Point mutations in a nanobody designed against a molybdopterin synthase sulfur carrier subunit

Target, the molybdopterin synthase sulfur carrier subunit from unclassified Chloroflexota: MIVHVRLHTTLRKETPQGVIDRLDLELEPGATVAEVLARLEIRPRGGSVLMAVNGKLVKGDHGLDDGDELRLVPSVSGG

Starting nanobody: DVQLQASGGGSVQAGGSLRLSCVASQNIDEFYFMGWYRQVPGSQRERVALIVDGSIRYAGSVEGRFTISRDNAKNSIYLQMNNLKPEDSAVYYCRAYDGGNYWGQGTQVTVSS

Predicted starting complex, target first:
């Protein structure tokens, strides 16, 4: 399945070719948001990342479906 | 430097039970998630059970038969596998994530019909 990932602010990846803030990930069916964080090596420690699937806030245990849009936003207040 | 040691695999007849253990080299409270995956040769590794920031999620094929648990004092997670079926035969891997990805070596589970 394919998931469309949107990376916000400090989660964006800087490369010599520019800033990467969007990518499509091919995942095993039933993959969770936490597994996306692990694929992207994003540190979720202490609730420091807000996660939204198709505009709705979710937790890391949320299962993903083909074509889902996953937004990852740093949460400085979630410490 | 994080090490995961999985054990408890073996051979069992269908309907039987096994309990897998995974011992971490550090305090498991430090991990965002830990869990179990399995792989049959020639197939993709599949998620079996995860503990993600305190929430538990199972693959549909094992729900009601398998139970994941943790023991913080022993830095361990467990997978209790009941009512085993031949399709549960695989190498089982434990995984942990804290910003780095850590995998155990795997333990073979074989279920005979």
């Amino acid at each position: 399945m394919i998931v469309h990932v949107r990376l916000h602010t400090t989660l964006r990846k800087e490369t010599p070719q520019g800033v990467i803030d969007r990518l499509d990930l091919e995942l095993e069916p039933g993959a969770t948001v936490a597994e996306v964080l692990a694929r992207l090596e994003i540190r979720p420690r202490g609730g420091s990342v807000l996660m939204a699937v198709n505009g709705k806030l979710v937790k890391g245990d949320h299962g993903l479906d083909d074509g889902d849009e996953l937004r990852l936003v740093p949460s400085v207040s979630g410490g | 430097d994080v090490q995961l040691q999985a054990s408890g695999g073996g051979s069992v007849q269908a309907g039987g039970s096994l309990r897998l253990s995974c011992v971490a080299s550090q305090n498991i409270d430090e991990f965002y998630f830990m869990g179990w995956y399995r792989q049959v040769p020639g197939s993709q590794r599949e998620r079996v059970a995860l503990i993600v920031d305190g929430s538990i999620r199972y693959a549909g094929s094992v729900e009601g038969r398998f139970t994941i648990s943790r023991d913080n004092a022993k830095n361990s997670i467990y997978l209790q596998m009941n009512n085993l079926k031949p399709e549960d035969s695989a190498v089982y891997y434990c995984r942990a994530y804290d910003g780095g990805n850590y995998w155990g070596q795997g333990t073979q589970v074989t279920v005979s019909s």

The site comprised a target helix bearing A34, E35, L37 and A38, with neighboring loops at E28–T32, E41–R45 and G60–G63. Residues are numbered sequentially along each chain, not by an antibody scheme. All structures and binding outcomes were predictions, with no experimental measurements behind them.

With F31V in CDR1, the binder likely ranked below the starting design. F31 had only grazed target R45, and valine kept no steady target contact. The aromatic ring may have supported the loop's shape, but the contacts alone did not explain the loss.

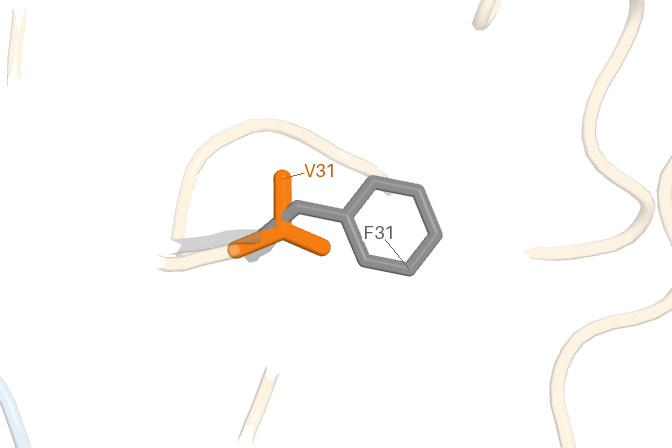
F31V is shown with the old side chain in gray and the new one in orange; target residues, blue in the close-ups, are too distant to appear here. Each close-up shows one of several predicted models, with close polar atoms joined by dashes; the text counts only contacts that most of the models share.

Given R57L in CDR2, the variant was expected to fall far short of the starting design. R57 had lain loosely against target G30, T32, D61 and G63, whereas the leucine variant could not be placed reliably. A side chain unable to form hydrogen bonds probably suited this polar patch poorly.

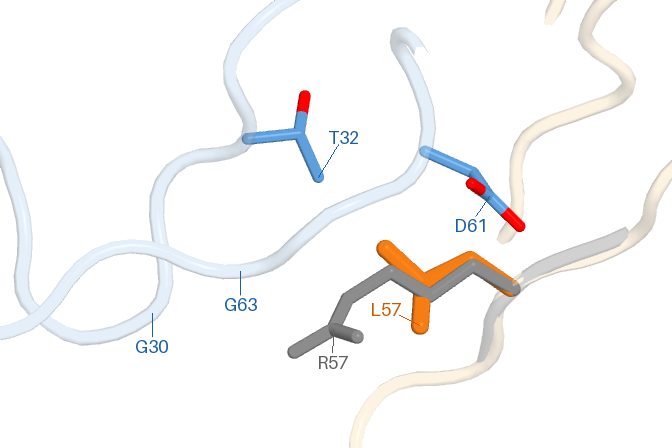
R57L is overlaid on the earlier pose, with target G30, T32, D61 and G63.

For F33S in CDR1, the prediction was much worse binding. F33 had rested on target A34 and A38, and no dependable binding mode emerged with serine. Alanines leave a flat, nonpolar helix face, which a small polar residue probably could not cover.

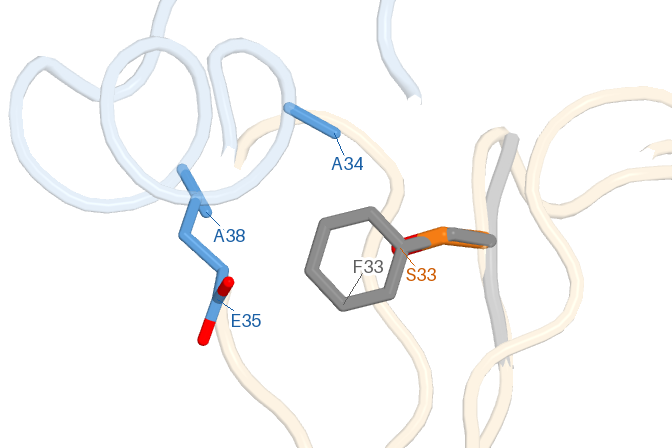
F33S is overlaid on the earlier pose, with target A34, E35 and A38.

With Y32L in CDR1, predicted binding dropped sharply. Y32 had packed against target A34, L37 and P44, and the variant's position was uncertain. Leucine retained hydrophobic character, suggesting that the reach, flat ring or hydroxyl of tyrosine also mattered.

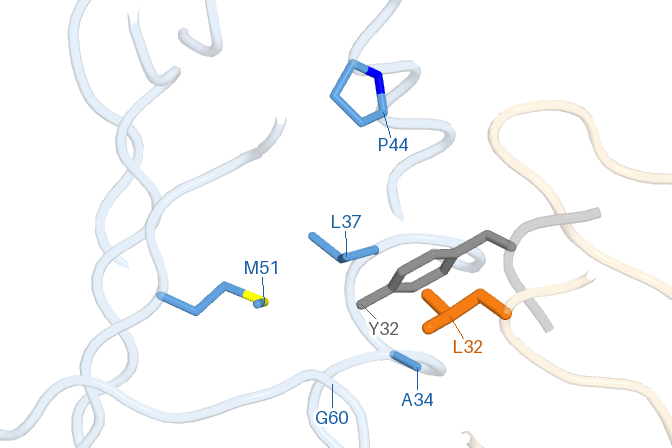
Y32L is shown with target A34, L37, P44, M51 and G60.

In the case of R57N in CDR2, modelled binding improved. Where arginine had made only glancing contact, asparagine packed against target T32 and hydrogen-bonded to the backbone of D61. The binder's framework residue R47 also gained contact with T32. A short amide appeared to fit this polar patch better than either arginine or leucine. The mutation was retained, and this variant became the best design so far.

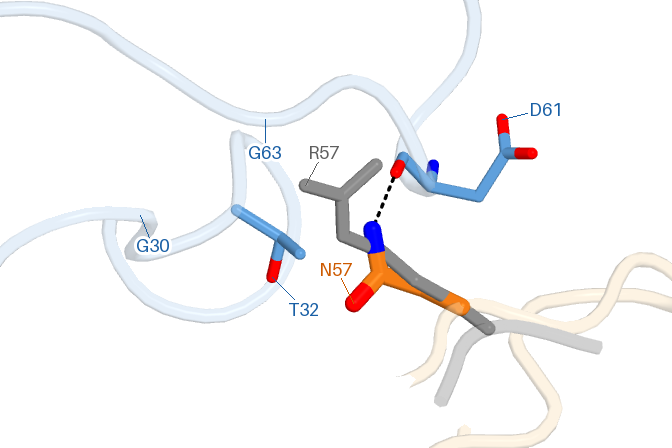
R57N is shown with target G30, T32, D61 and G63.

D98Q in CDR3 was predicted to weaken the interaction greatly relative to the R57N design. D98 had only brushed target R43, and the glutamine variant had no well-defined pose. Losing a negative charge near the arginine, or disturbing the loop, might have been responsible, although so light a contact established neither.

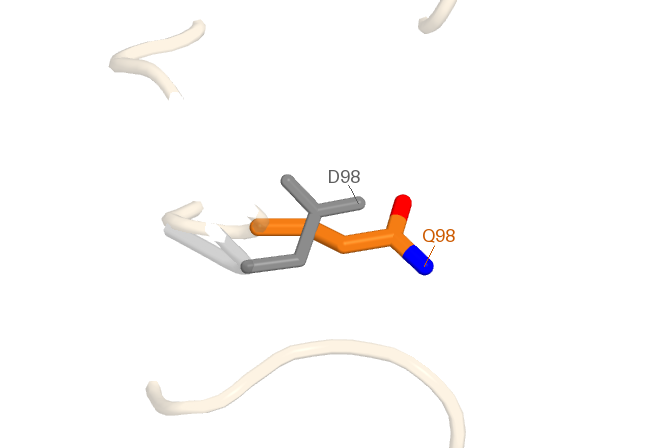
D98Q is overlaid on the earlier pose, with no target residue near enough to be drawn.

With F33Y in CDR1, the binder likely ranked far below the best design so far. Phenylalanine's packing on target A34 and A38 gave way to an uncertain placement, although only a hydroxyl had been added. Taken with F33S, this suggested a snug, nonpolar site with little tolerance for a polar group.

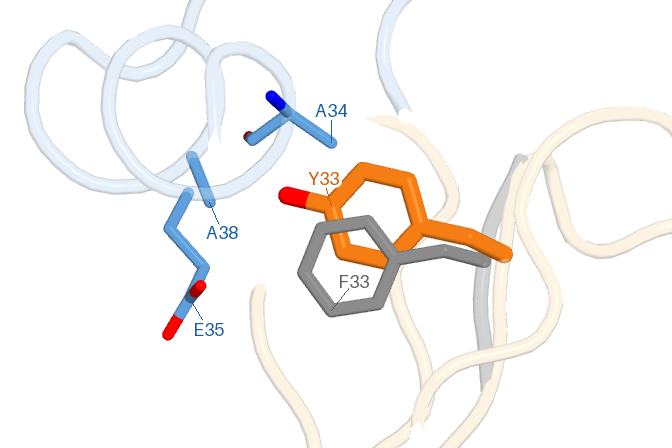
F33Y is overlaid on the earlier pose, with target A34, E35 and A38.

Given N101H in CDR3, the variant was expected to surpass the best design so far. Asparagine had hydrogen-bonded to the backbone of target A38, whereas histidine packed against that residue. Elsewhere on the binder, the E30 backbone gained a hydrogen bond to target R43, Y32 gained packing on R43, and N57 on D61. Binder Y97 lost its hydrogen bond to the target L37 backbone. The benefit may therefore have come from a resettling of the interface as well as from the ring itself. N101H was carried forward with R57N.

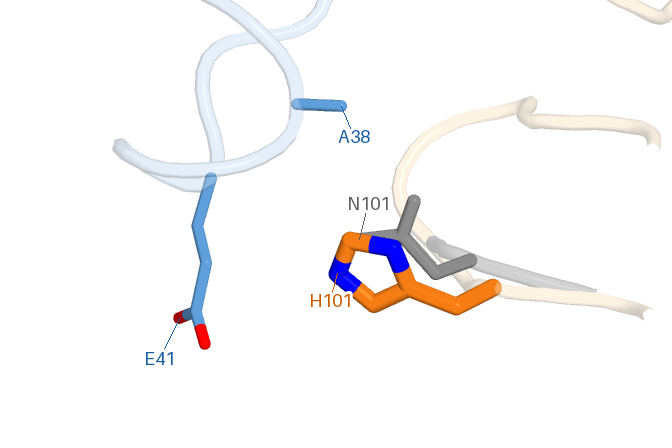
N101H is shown with target A38 and E41.

For R95V at the base of CDR3, the prediction was much worse binding than for the double mutant. R95 had lightly touched target E35 and A38, and the valine variant could not be positioned with confidence. The long, positive side chain may have complemented E35 even without a steady salt bridge.

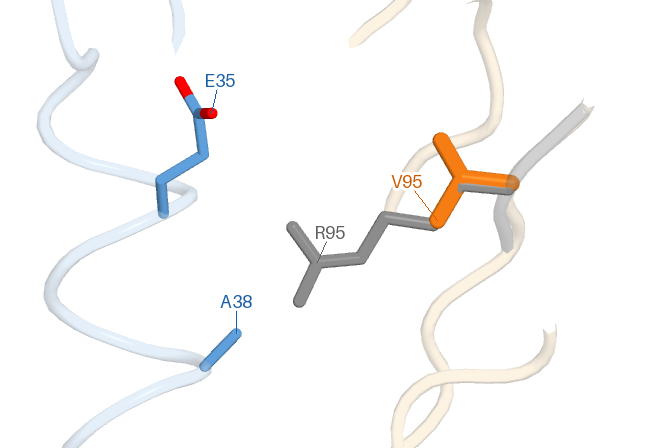
R95V is overlaid on the earlier pose, with target E35 and A38.

With D98W in CDR3, predicted binding fell steeply from that of the best design so far. D98 had been at the margin of target R43 and R45, and tryptophan yielded no reliable complex. Both glutamine and tryptophan were larger and uncharged, consistent with a preference for a small acidic residue near these arginines.

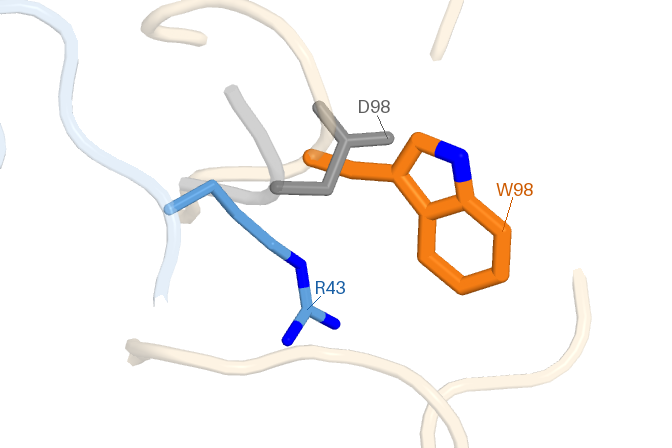
D98W is overlaid on the earlier pose, with target R43.

In the case of E30D in CDR1, modelled binding stayed about level with the best design so far. The backbone hydrogen bond from E30 to target R43 disappeared, and aspartate made no steady contact. That bond thus seemed dispensable, at least with the negative charge preserved. E30 was kept.

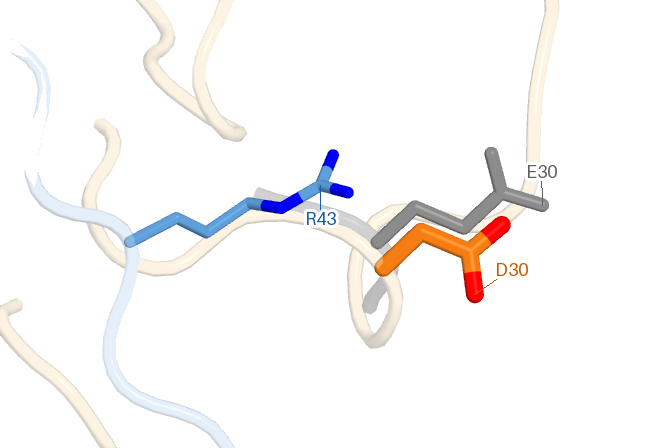
E30D is shown with target R43.

H101I in CDR3 was predicted to weaken the interaction substantially relative to the best design so far. Histidine had lain against target A38, but the isoleucine variant lacked a convincing pose. Asparagine and histidine both have flat, polar ends, which may suit the exposed backbone at the end of the helix better than a branched hydrocarbon.

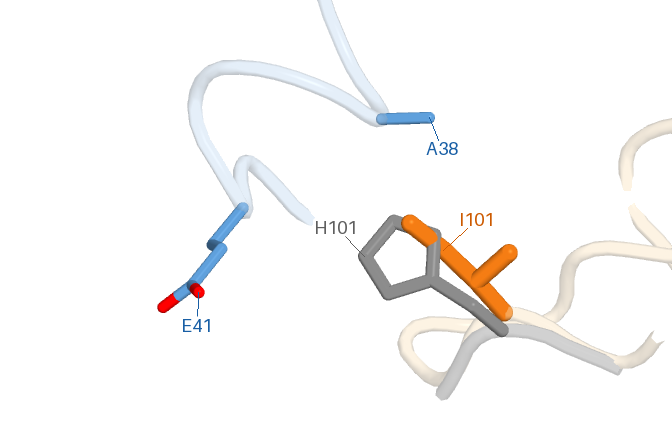
H101I is shown with target A38 and E41.

With Y32D in CDR1, the binder likely ranked far below the best design so far. Y32 had spanned target A34, L37, R43 and P44, and no trustworthy pose remained with aspartate. The short, charged side chain probably could not cover this largely nonpolar surface, despite the nearby arginine. As with Y32L, the result pointed to a need for tyrosine's broad ring.

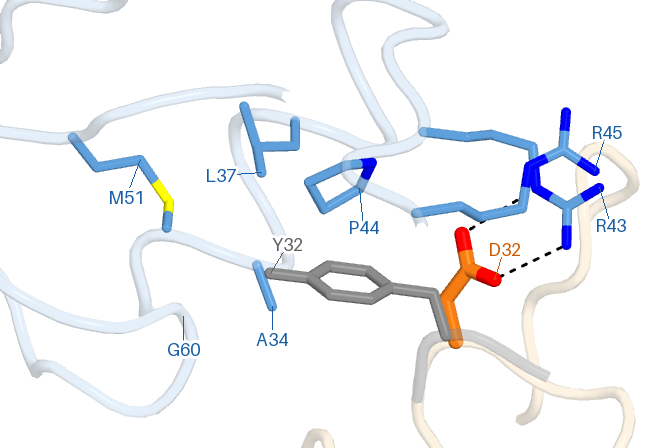
Y32D is shown with target A34, L37, R43, P44, R45, M51 and G60.

Given Y97R in CDR3, the variant was expected to fall well short of the best design so far. Y97 had packed on target A38, I42 and R43 and hydrogen-bonded to the I42 backbone. With arginine, the binding mode was unresolved. The flexible side chain probably reproduced neither role well, and it introduced a positive charge near R43.

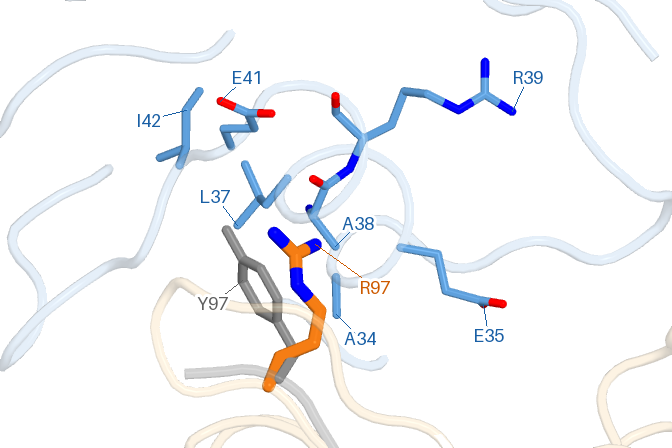
Y97R is overlaid on the earlier pose, with target A34, E35, L37, A38, R39, E41 and I42.

For L50R in CDR2, the prediction was much worse binding than for the best design so far. L50 had packed against target E35, and the arginine variant found no secure placement. Although arginine can pair with glutamate, it may have crowded a region already occupied by binder Y37 and R47.

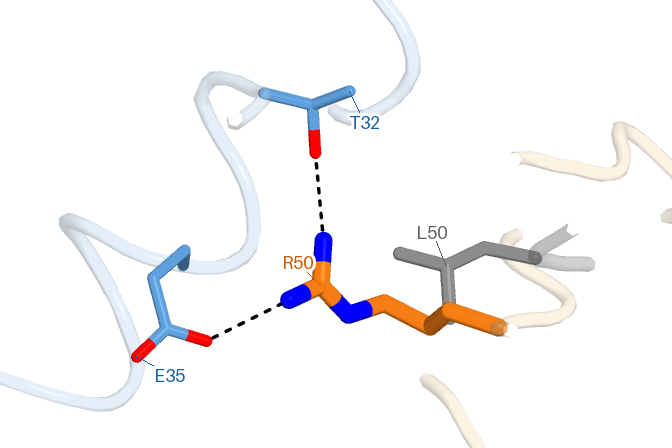
L50R is shown with target T32 and E35.

With G99D in CDR3, predicted binding fell far below that of the best design so far. Glycine had scarcely reached target R43, whereas aspartate packed against it and formed a salt bridge. Binder H101 also gained a hydrogen bond to the target A38 backbone. However, binder E30 lost its backbone hydrogen bond to R43, Y32 its packing on R43, and Y97 its packing on I42. The new charge pair may have drawn R43 away from its other partners, or the loop may have needed glycine's flexibility.

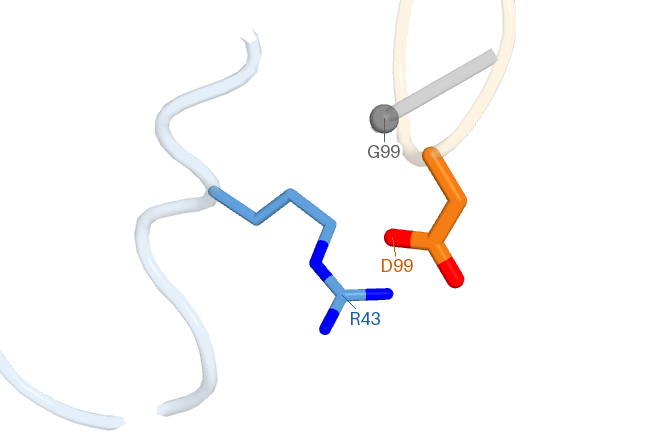
G99D is shown with target R43.

The best design overall carried R57N and N101H. It was predicted to bind far better than the starting nanobody, although confidence in its modelled interface was only moderate.

Final sequence: DVQLQASGGGSVQAGGSLRLSCVASQNIDEFYFMGWYRQVPGSQRERVALIVDGSINYAGSVEGRFTISRDNAKNSIYLQMNNLKPEDSAVYYCRAYDGGHYWGQGTQVTVSS

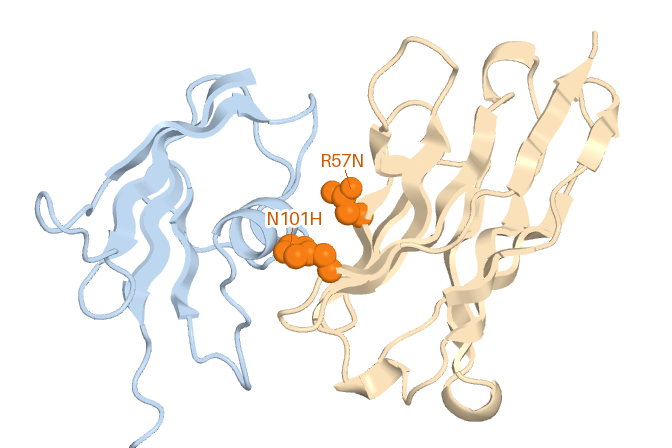
The final complex is shown with the target in pale blue, the binder in pale orange and the mutated side chains as orange spheres.

Overall, the predictions favored aromatic coverage of the target helix and the following loop: binder Y32 over A34, L37 and P44, F33 over A34 and A38, and Y97 against A38, I42 and R43. Around this core, they favored a short amide at binder position 57 for target T32 and D61, a polar ring at 101 beside A38, and leucine at 50 against E35. Binder Y37, R47, V52 and S55 also contributed contacts but were not varied. F31, R95, D98 and G99 were best retained despite their light contacts. The predictions disfavored replacing the core aromatics, even with similar residues, placing aliphatic side chains at 57 or 101, and adding a charge at 32, 50 or 99 simply because an opposite charge lay nearby.